User: How can a nanobody hold a surface where tyrosines and prolines, which favor close packing, sit among charges that need water or a polar partner? The target is a zinc uptake regulation protein from Gammaproteobacteria.

Target: MAKQDQEKILSQAKKICQARNVRLTPQREEVLRLIAAQPCSISAYDLLDLLRISEPQAKPPTIYRGLEFLLEQGFIHKIESTNSYVICHHFEDPKHTSVMLICDSCGSVRRK

Starting nanobody: EVQLVESGGGLVQAGGSLRLSCVASGIIISGRFMAWYRQPPGNERDWVATIEGGRTEYADSVKGRFTVSRDNAKNTLYLQMNSLEPEDTATYYCWDFQSNIWGQGTLVTVSS

A model of the two together, with the target as the first chain:
Amino acid sequence: MAKQDQEKILSQAKKICQARNVRLTPQREEVLRLIAAQPCSISAYDLLDLLRISEPQAKPPTIYRGLEFLLEQGFIHKIESTNSYVICHHFEDPKHTSVMLICDSCGSVRRK
Amino acid sequence: EVQLVESGGGLVQAGGSLRLSCVASGIIISGRFMAWYRQPPGNERDWVATIEGGRTEYADSVKGRFTVSRDNAKNTLYLQMNSLEPEDTATYYCWDFQSNIWGQGTLVTVSS
């Protein structure tokens, strides 16, 4: 995902959180940024490994609290077949429904 | 409906071992992001161990003494607790991240 698209996603998430009167804490923002930077979906443990680059003492509760918040706000989707997470590119439209397809070769998600 | 039922708790002397079981129904536990927590008397729940796929993580206080595993055929999550200390006295809970369902808990008491 291009860097400009990642920054747009983060800016939109900040605006939505402000409008909903919920906090996009620095840690929640970083978890979202890491997911947005992935070319494909990412598991909770792979995400934890990435978070530990900047937060070496991060533990699994850190990741699942962040994931729980992002899921609750609709900023990410859970892909049940692979137990992984991907950015929702249309979280500004709550009526949008999407079907995610998993790429056979790399686990990439394609919208239908 | 998702249900998690813990068992295997009891009274054990310091240095002893116990194996806790968490039998799941309403979900297939294979690959899922699941954890063990414990609640010492008069305290909040503390994270103990997490499993996702075949990967595990442990709280520093239990690392090297506790092992989380699962038996997919029995749809059961285990916590093997070795070298138990009085500080391990707590009610132990099984948790499934996706459903956010907890078991009822099983009490472990470690005497000196």

Advisor: It has to cover the rings while satisfying the polar groups around them. All structures and binding effects here are computed, not measured. Numbering runs sequentially along each chain, with no antibody scheme.

User: In the binder, CDR2's E52 packs against target A44 and Y45 and hydrogen-bonds to their backbone, while CDR3's F97 lies against target Y64, L67 and Y85. Do E52->Y and F97->E weaken binding?

Advisor: Yes, predicted binding is weaker. No reliable pose emerges, so the cause is unclear, and the starting design stays.

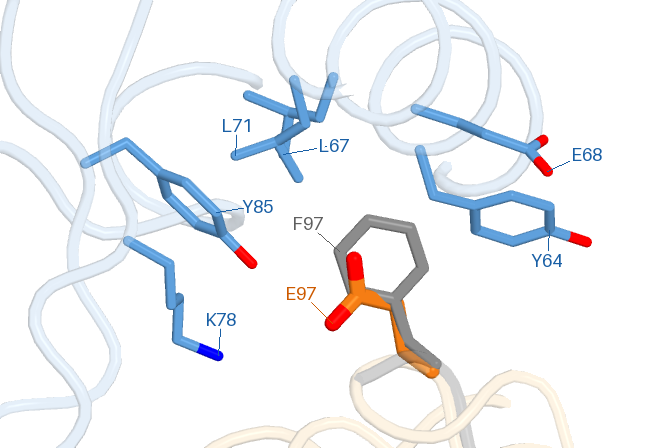
F97->E is overlaid on the earlier pose near target Y64, L67 and Y85, with the old side chain gray, the new orange and the target blue. Dashes in these pictures mark polar contacts in a single prediction; only those that persist from model to model count as bonds in the text.

User: Binder S30 grazes target N83. Binder R55 and E57 pack on target Y45 and form salt bridges with D49 and R52, respectively. Do S30->V, R55->S and E57->R leave affinity intact?

Advisor: No, predicted affinity drops sharply, with no dependable pose. Removing both bridges and putting a positive charge near target R52 may be responsible.

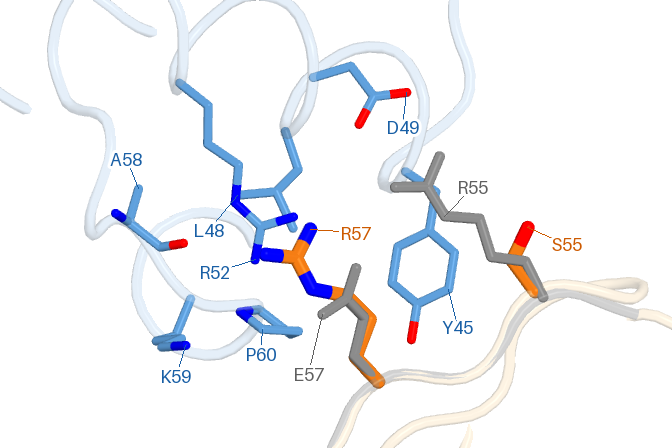
E57->R and R55->S are overlaid on the earlier pose near target Y45, D49 and R52.

User: In CDR1, I28 makes no lasting contact and F33 rests on target A44 and Y64. CDR2's T50 touches target Y45 and P60. Are I28->T, F33->S and T50->S an improvement or a regression?

Advisor: A predicted improvement, and all three carry forward. Binder S50 keeps P60 and hydrogen-bonds to target Y64, S33 makes only slight contact, and binder Y58 gains a backbone hydrogen bond to target K59. Smaller side chains may let the binder settle differently, though no replacement is isolated.

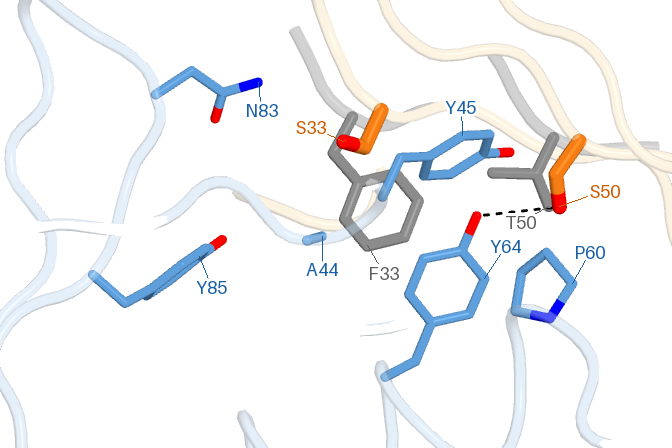
T50->S and F33->S are shown near target Y45, P60 and Y64.

User: Binder Y58 has that backbone bond, and CDR3's N100 brushes target E68. Do Y58->W and N100->Y weaken the best design so far?

Advisor: Yes, greatly, in the prediction. The pose is uncertain, and the old contacts offer no clear explanation.

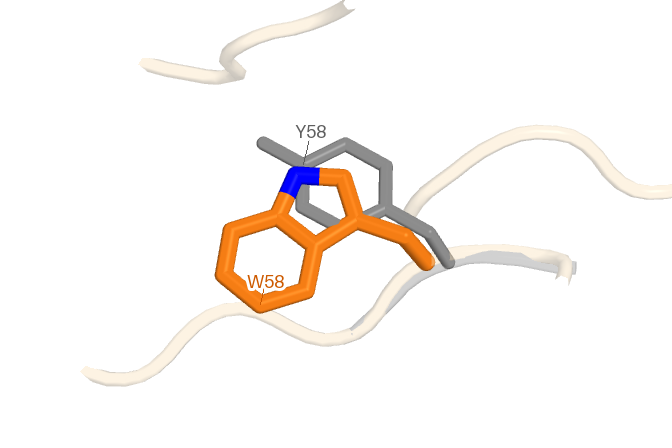
Y58->W is shown with no target residue close enough to draw.

User: Binder E52 now hydrogen-bonds to target Y45 and N83, and R55 pairs with target D46 and D49. Does affinity survive E52->Y with R55->S?

Advisor: No, computed affinity falls steeply, with no trustworthy pose. Serine probably cannot replace arginine's reach toward the aspartates.

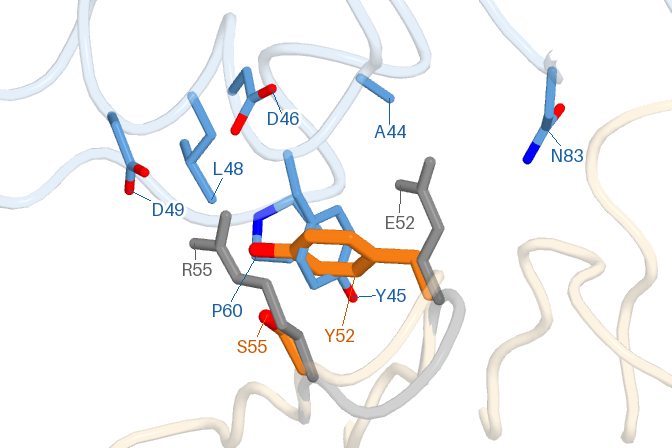
E52->Y and R55->S are overlaid on the earlier pose near target Y45, D46 and D49.

User: CDR2's I51 only skims target Y45, while binder Y58 and N100 sit as before. Are I51->L, Y58->W and N100->Q a step forward or back?

Advisor: A predicted step back. All three keep their contacts, including the backbone bond to target K59, so contacts do not explain it.

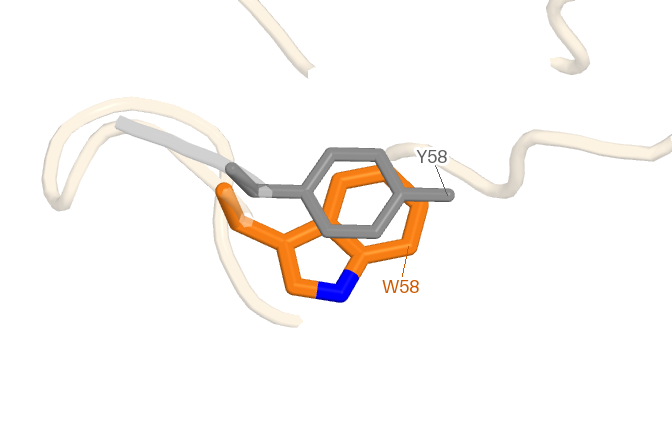
Y58->W appears without any target residue in drawing range.

User: Binder E52 still bonds to target Y45 and N83, and F97 packs on target Y64 and L67. On the best design so far, do E52->Y and F97->E weaken binding?

Advisor: No, predicted binding is stronger, and both are kept. Binder Y52 packs on Y45, and E97 hydrogen-bonds to Y64 and N83. Binder S33 takes over from S50 in bonding to Y64, while Y58 loses its backbone bond. This same pair fared worse on the starting design, so context matters: perhaps the serines at 33 and 50 make room for it.

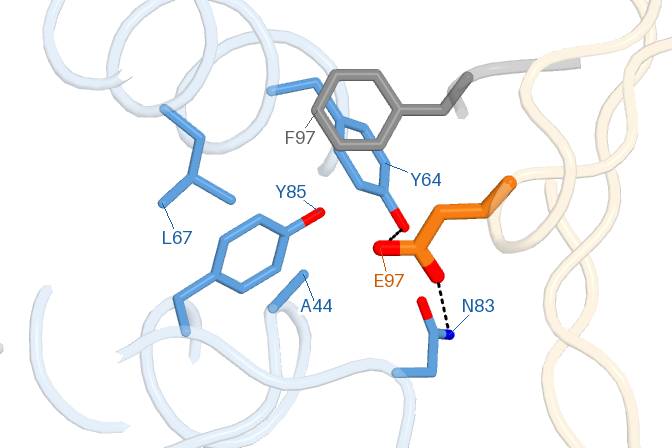
F97->E is shown near target Y64, L67 and N83.

User: Binder I51 and Y58 lightly touch target Y45 and K59, respectively. CDR3's Q98 bonds to target K78 and the backbone of E80, and packs on N83. Do I51->V, Y58->L and Q98->V preserve affinity?

Advisor: No, modelled affinity drops. Binder V98 retains K78 and N83 but loses the E80 bond, a plausible cost of removing the side-chain amide.

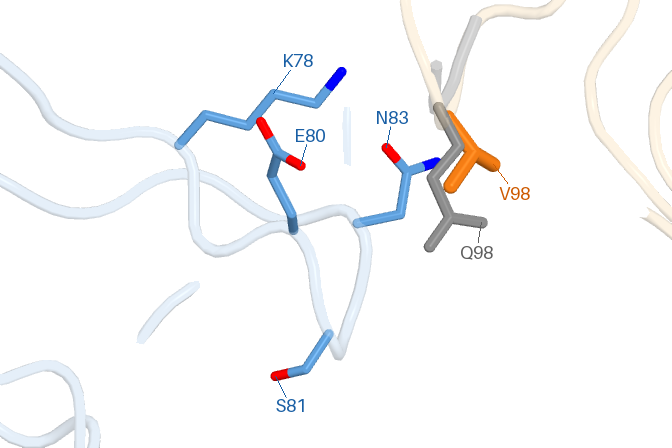
Q98->V is shown near target K78, E80 and N83.

User: CDR3's W95 packs on target Y64, E97 bonds to target Y64 and N83, and binder Y58 grazes target K59. Do Y58->W, W95->D and E97->F improve matters or set them back?

Advisor: They bring a large predicted setback and an unresolved pose. Target Y64 would lose both an aromatic neighbor and a polar partner, which may explain it.

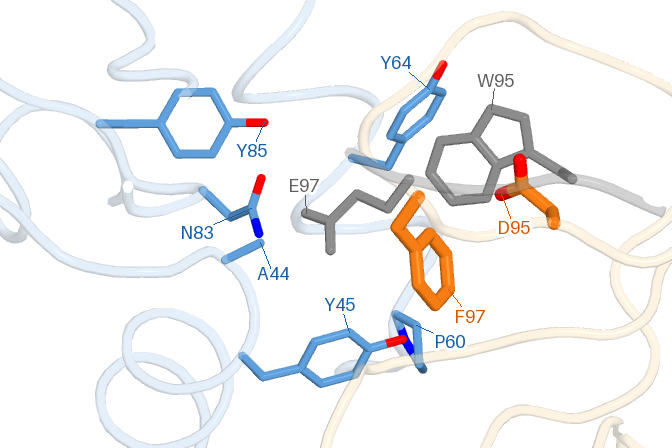
E97->F and W95->D are shown near target Y64, N83 and Y85.

User: Binder R55 packs on target Y45 and pairs with D49, close to the target's likewise positive R52. Binder E97 bonds as before. Do R55->H and E97->N make a weaker binder?

Advisor: Yes, a far weaker one is predicted, with no reliable pose. Both side chains are shorter and largely uncharged, so they may miss the old partners.

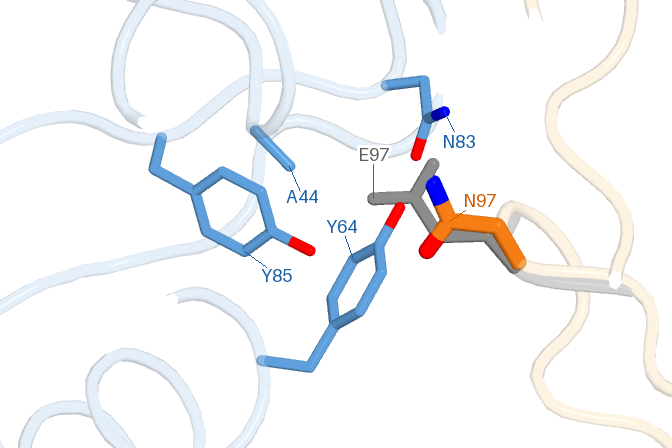
E97->N is overlaid on the earlier pose near target Y64, N83 and Y85.

User: Neither CDR2's G54 nor CDR3's S99 makes steady contact. Do G54->S and S99->K leave affinity intact?

Advisor: Predicted affinity actually rises, and both carry forward. Binder K99 forms a salt bridge with target E80, E97 adds a hydrogen bond to target Y85, and Y58 regains its backbone bond. Lysine's reach and charge are the likelier cause, since S54 stays out of contact, but neither is tested alone.

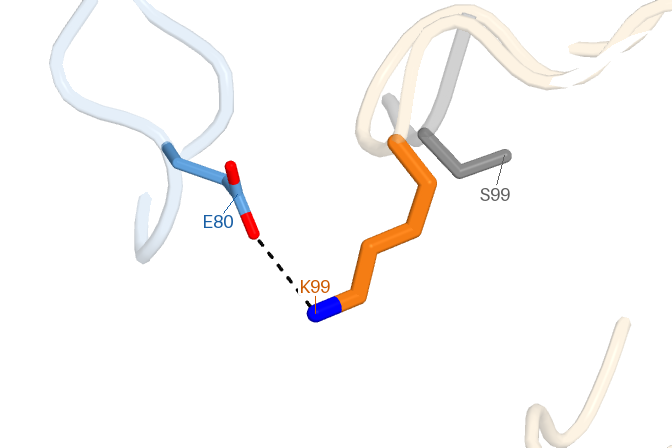
S99->K is shown beside target E80.

User: Binder E57 pairs with target R52 and packs on P60, and W95 lies against target Y64. Are E57->V and W95->F an improvement or a regression?

Advisor: A large predicted regression. Binder V57 keeps P60 but loses the salt bridge, F95 makes no lasting contact, and E97 loses its bond to Y64. Charge at 57 and a large ring at 95 may both matter.

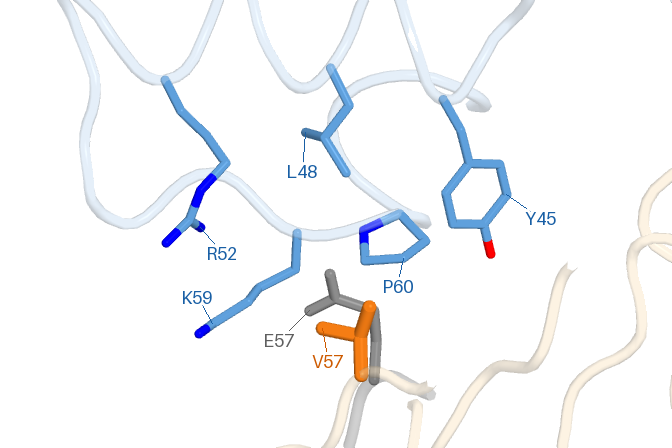
E57->V is shown near target R52 and P60.

User: Binder E57, Y58 and K99 engage target R52, K59 and E80, respectively. Do E57->D, Y58->G and K99->T weaken binding?

Advisor: Yes, predicted binding is much weaker. Binder D57 pairs with both R52 and K59, but G58 loses the backbone bond and T99 the bridge to E80. Those losses, perhaps with glycine's flexibility, seem to outweigh the added pairing.

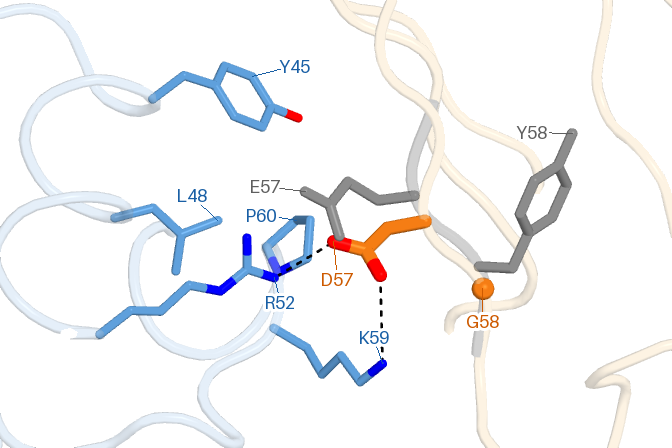
E57->D and Y58->G are shown near target R52, K59 and P60.

User: Binder S33 bonds to target Y64, and E57 and Y58 still hold target R52 and K59. Does affinity withstand S33->G, E57->P and Y58->I?

Advisor: No, computed affinity plunges, and no pose is dependable. A hydroxyl and a charge disappear, and proline may distort the binder's strand.

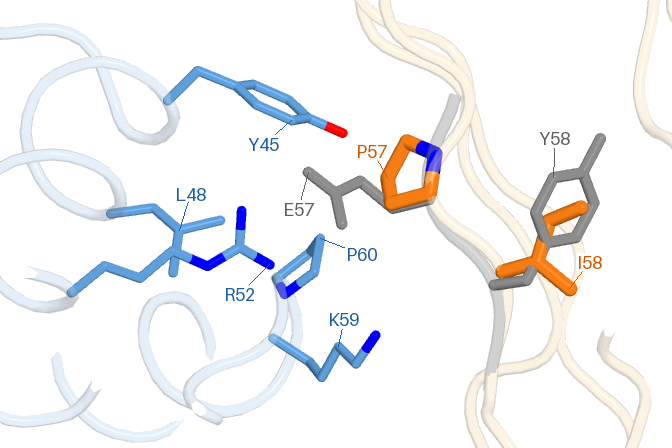
E57->P and Y58->I are overlaid on the earlier pose near target R52, K59 and P60.

User: Binder S33 bonds to target Y64, S50 packs on target P60, and Q98 engages target K78, E80 and N83. Are S33->V, S50->T and Q98->S a gain or a loss?

Advisor: A large predicted loss. Binder V33 and T50 pack on target Y45 instead, R55 loses that ring, and S98 only brushes its partners. Branched side chains may crowd Y45, while serine seems too short at 98.

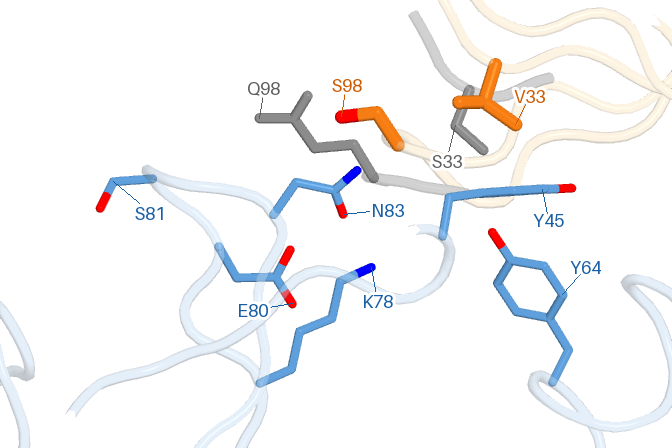
Q98->S and S33->V are shown near target Y45, Y64, K78 and E80.

User: Binder I51 skims target Y45, E57 pairs with target R52, and E97 bonds to target Y64, N83 and Y85. Do I51->R, E57->D and E97->M weaken binding?

Advisor: Yes, severely in the prediction, leaving the pose uncertain. Methionine cannot reproduce the carboxylate's hydrogen bonds, though the other replacements may contribute.

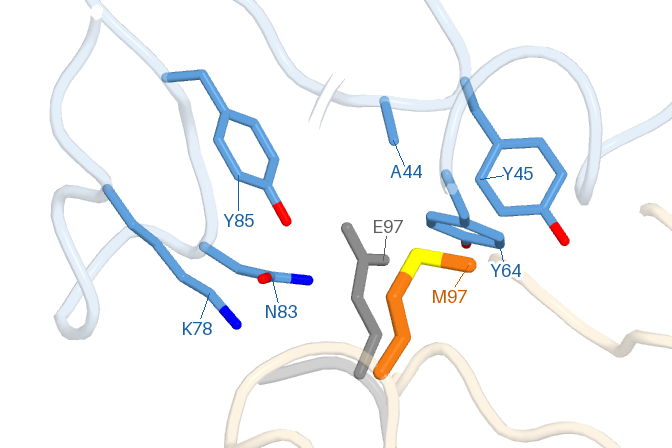
E97->M is overlaid on the earlier pose near target Y64, N83 and Y85.

User: Which design is best overall, and what does this target want?

Advisor: The best combines I28->T, F33->S, T50->S, E52->Y, G54->S, F97->E and S99->K. It is predicted to bind far better than the start, with a confident interface.

Final nanobody: EVQLVESGGGLVQAGGSLRLSCVASGITISGRSMAWYRQPPGNERDWVASIYGSRTEYADSVKGRFTVSRDNAKNTLYLQMNSLEPEDTATYYCWDEQKNIWGQGTLVTVSS

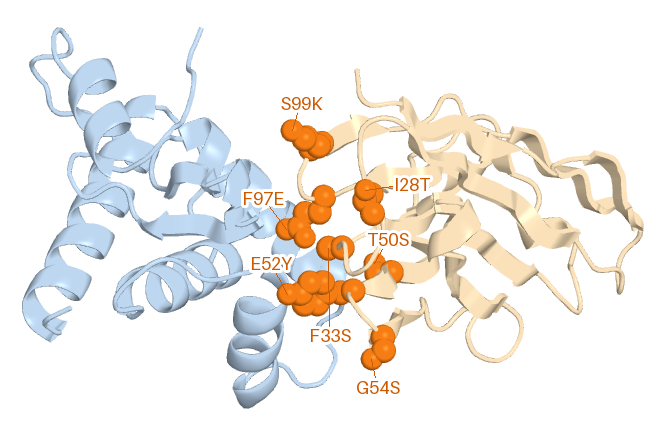
The final complex shows the target pale blue, the binder pale orange and the changed side chains as orange spheres.

The predictions favor aromatic cover: binder Y52 on target Y45, W95 on target Y64, and framework W47 on target K59, P60 and P61. With small serines at binder 33 and 50, they favor glutamate at 97, bonding to target Y64, N83 and Y85, and glutamine at 98 reaching target E80. Opposite charges complete the interface: binder R55 with target D49, E57 with R52, D60 with K59, and K99 with E80.

They disfavor variants that shorten or neutralize binder R55, E57, E97 or K99, shrink W95 or Q98, replace Y58, or put branched side chains at 33 and 50. Because replacements come in groups, each preference remains an inference.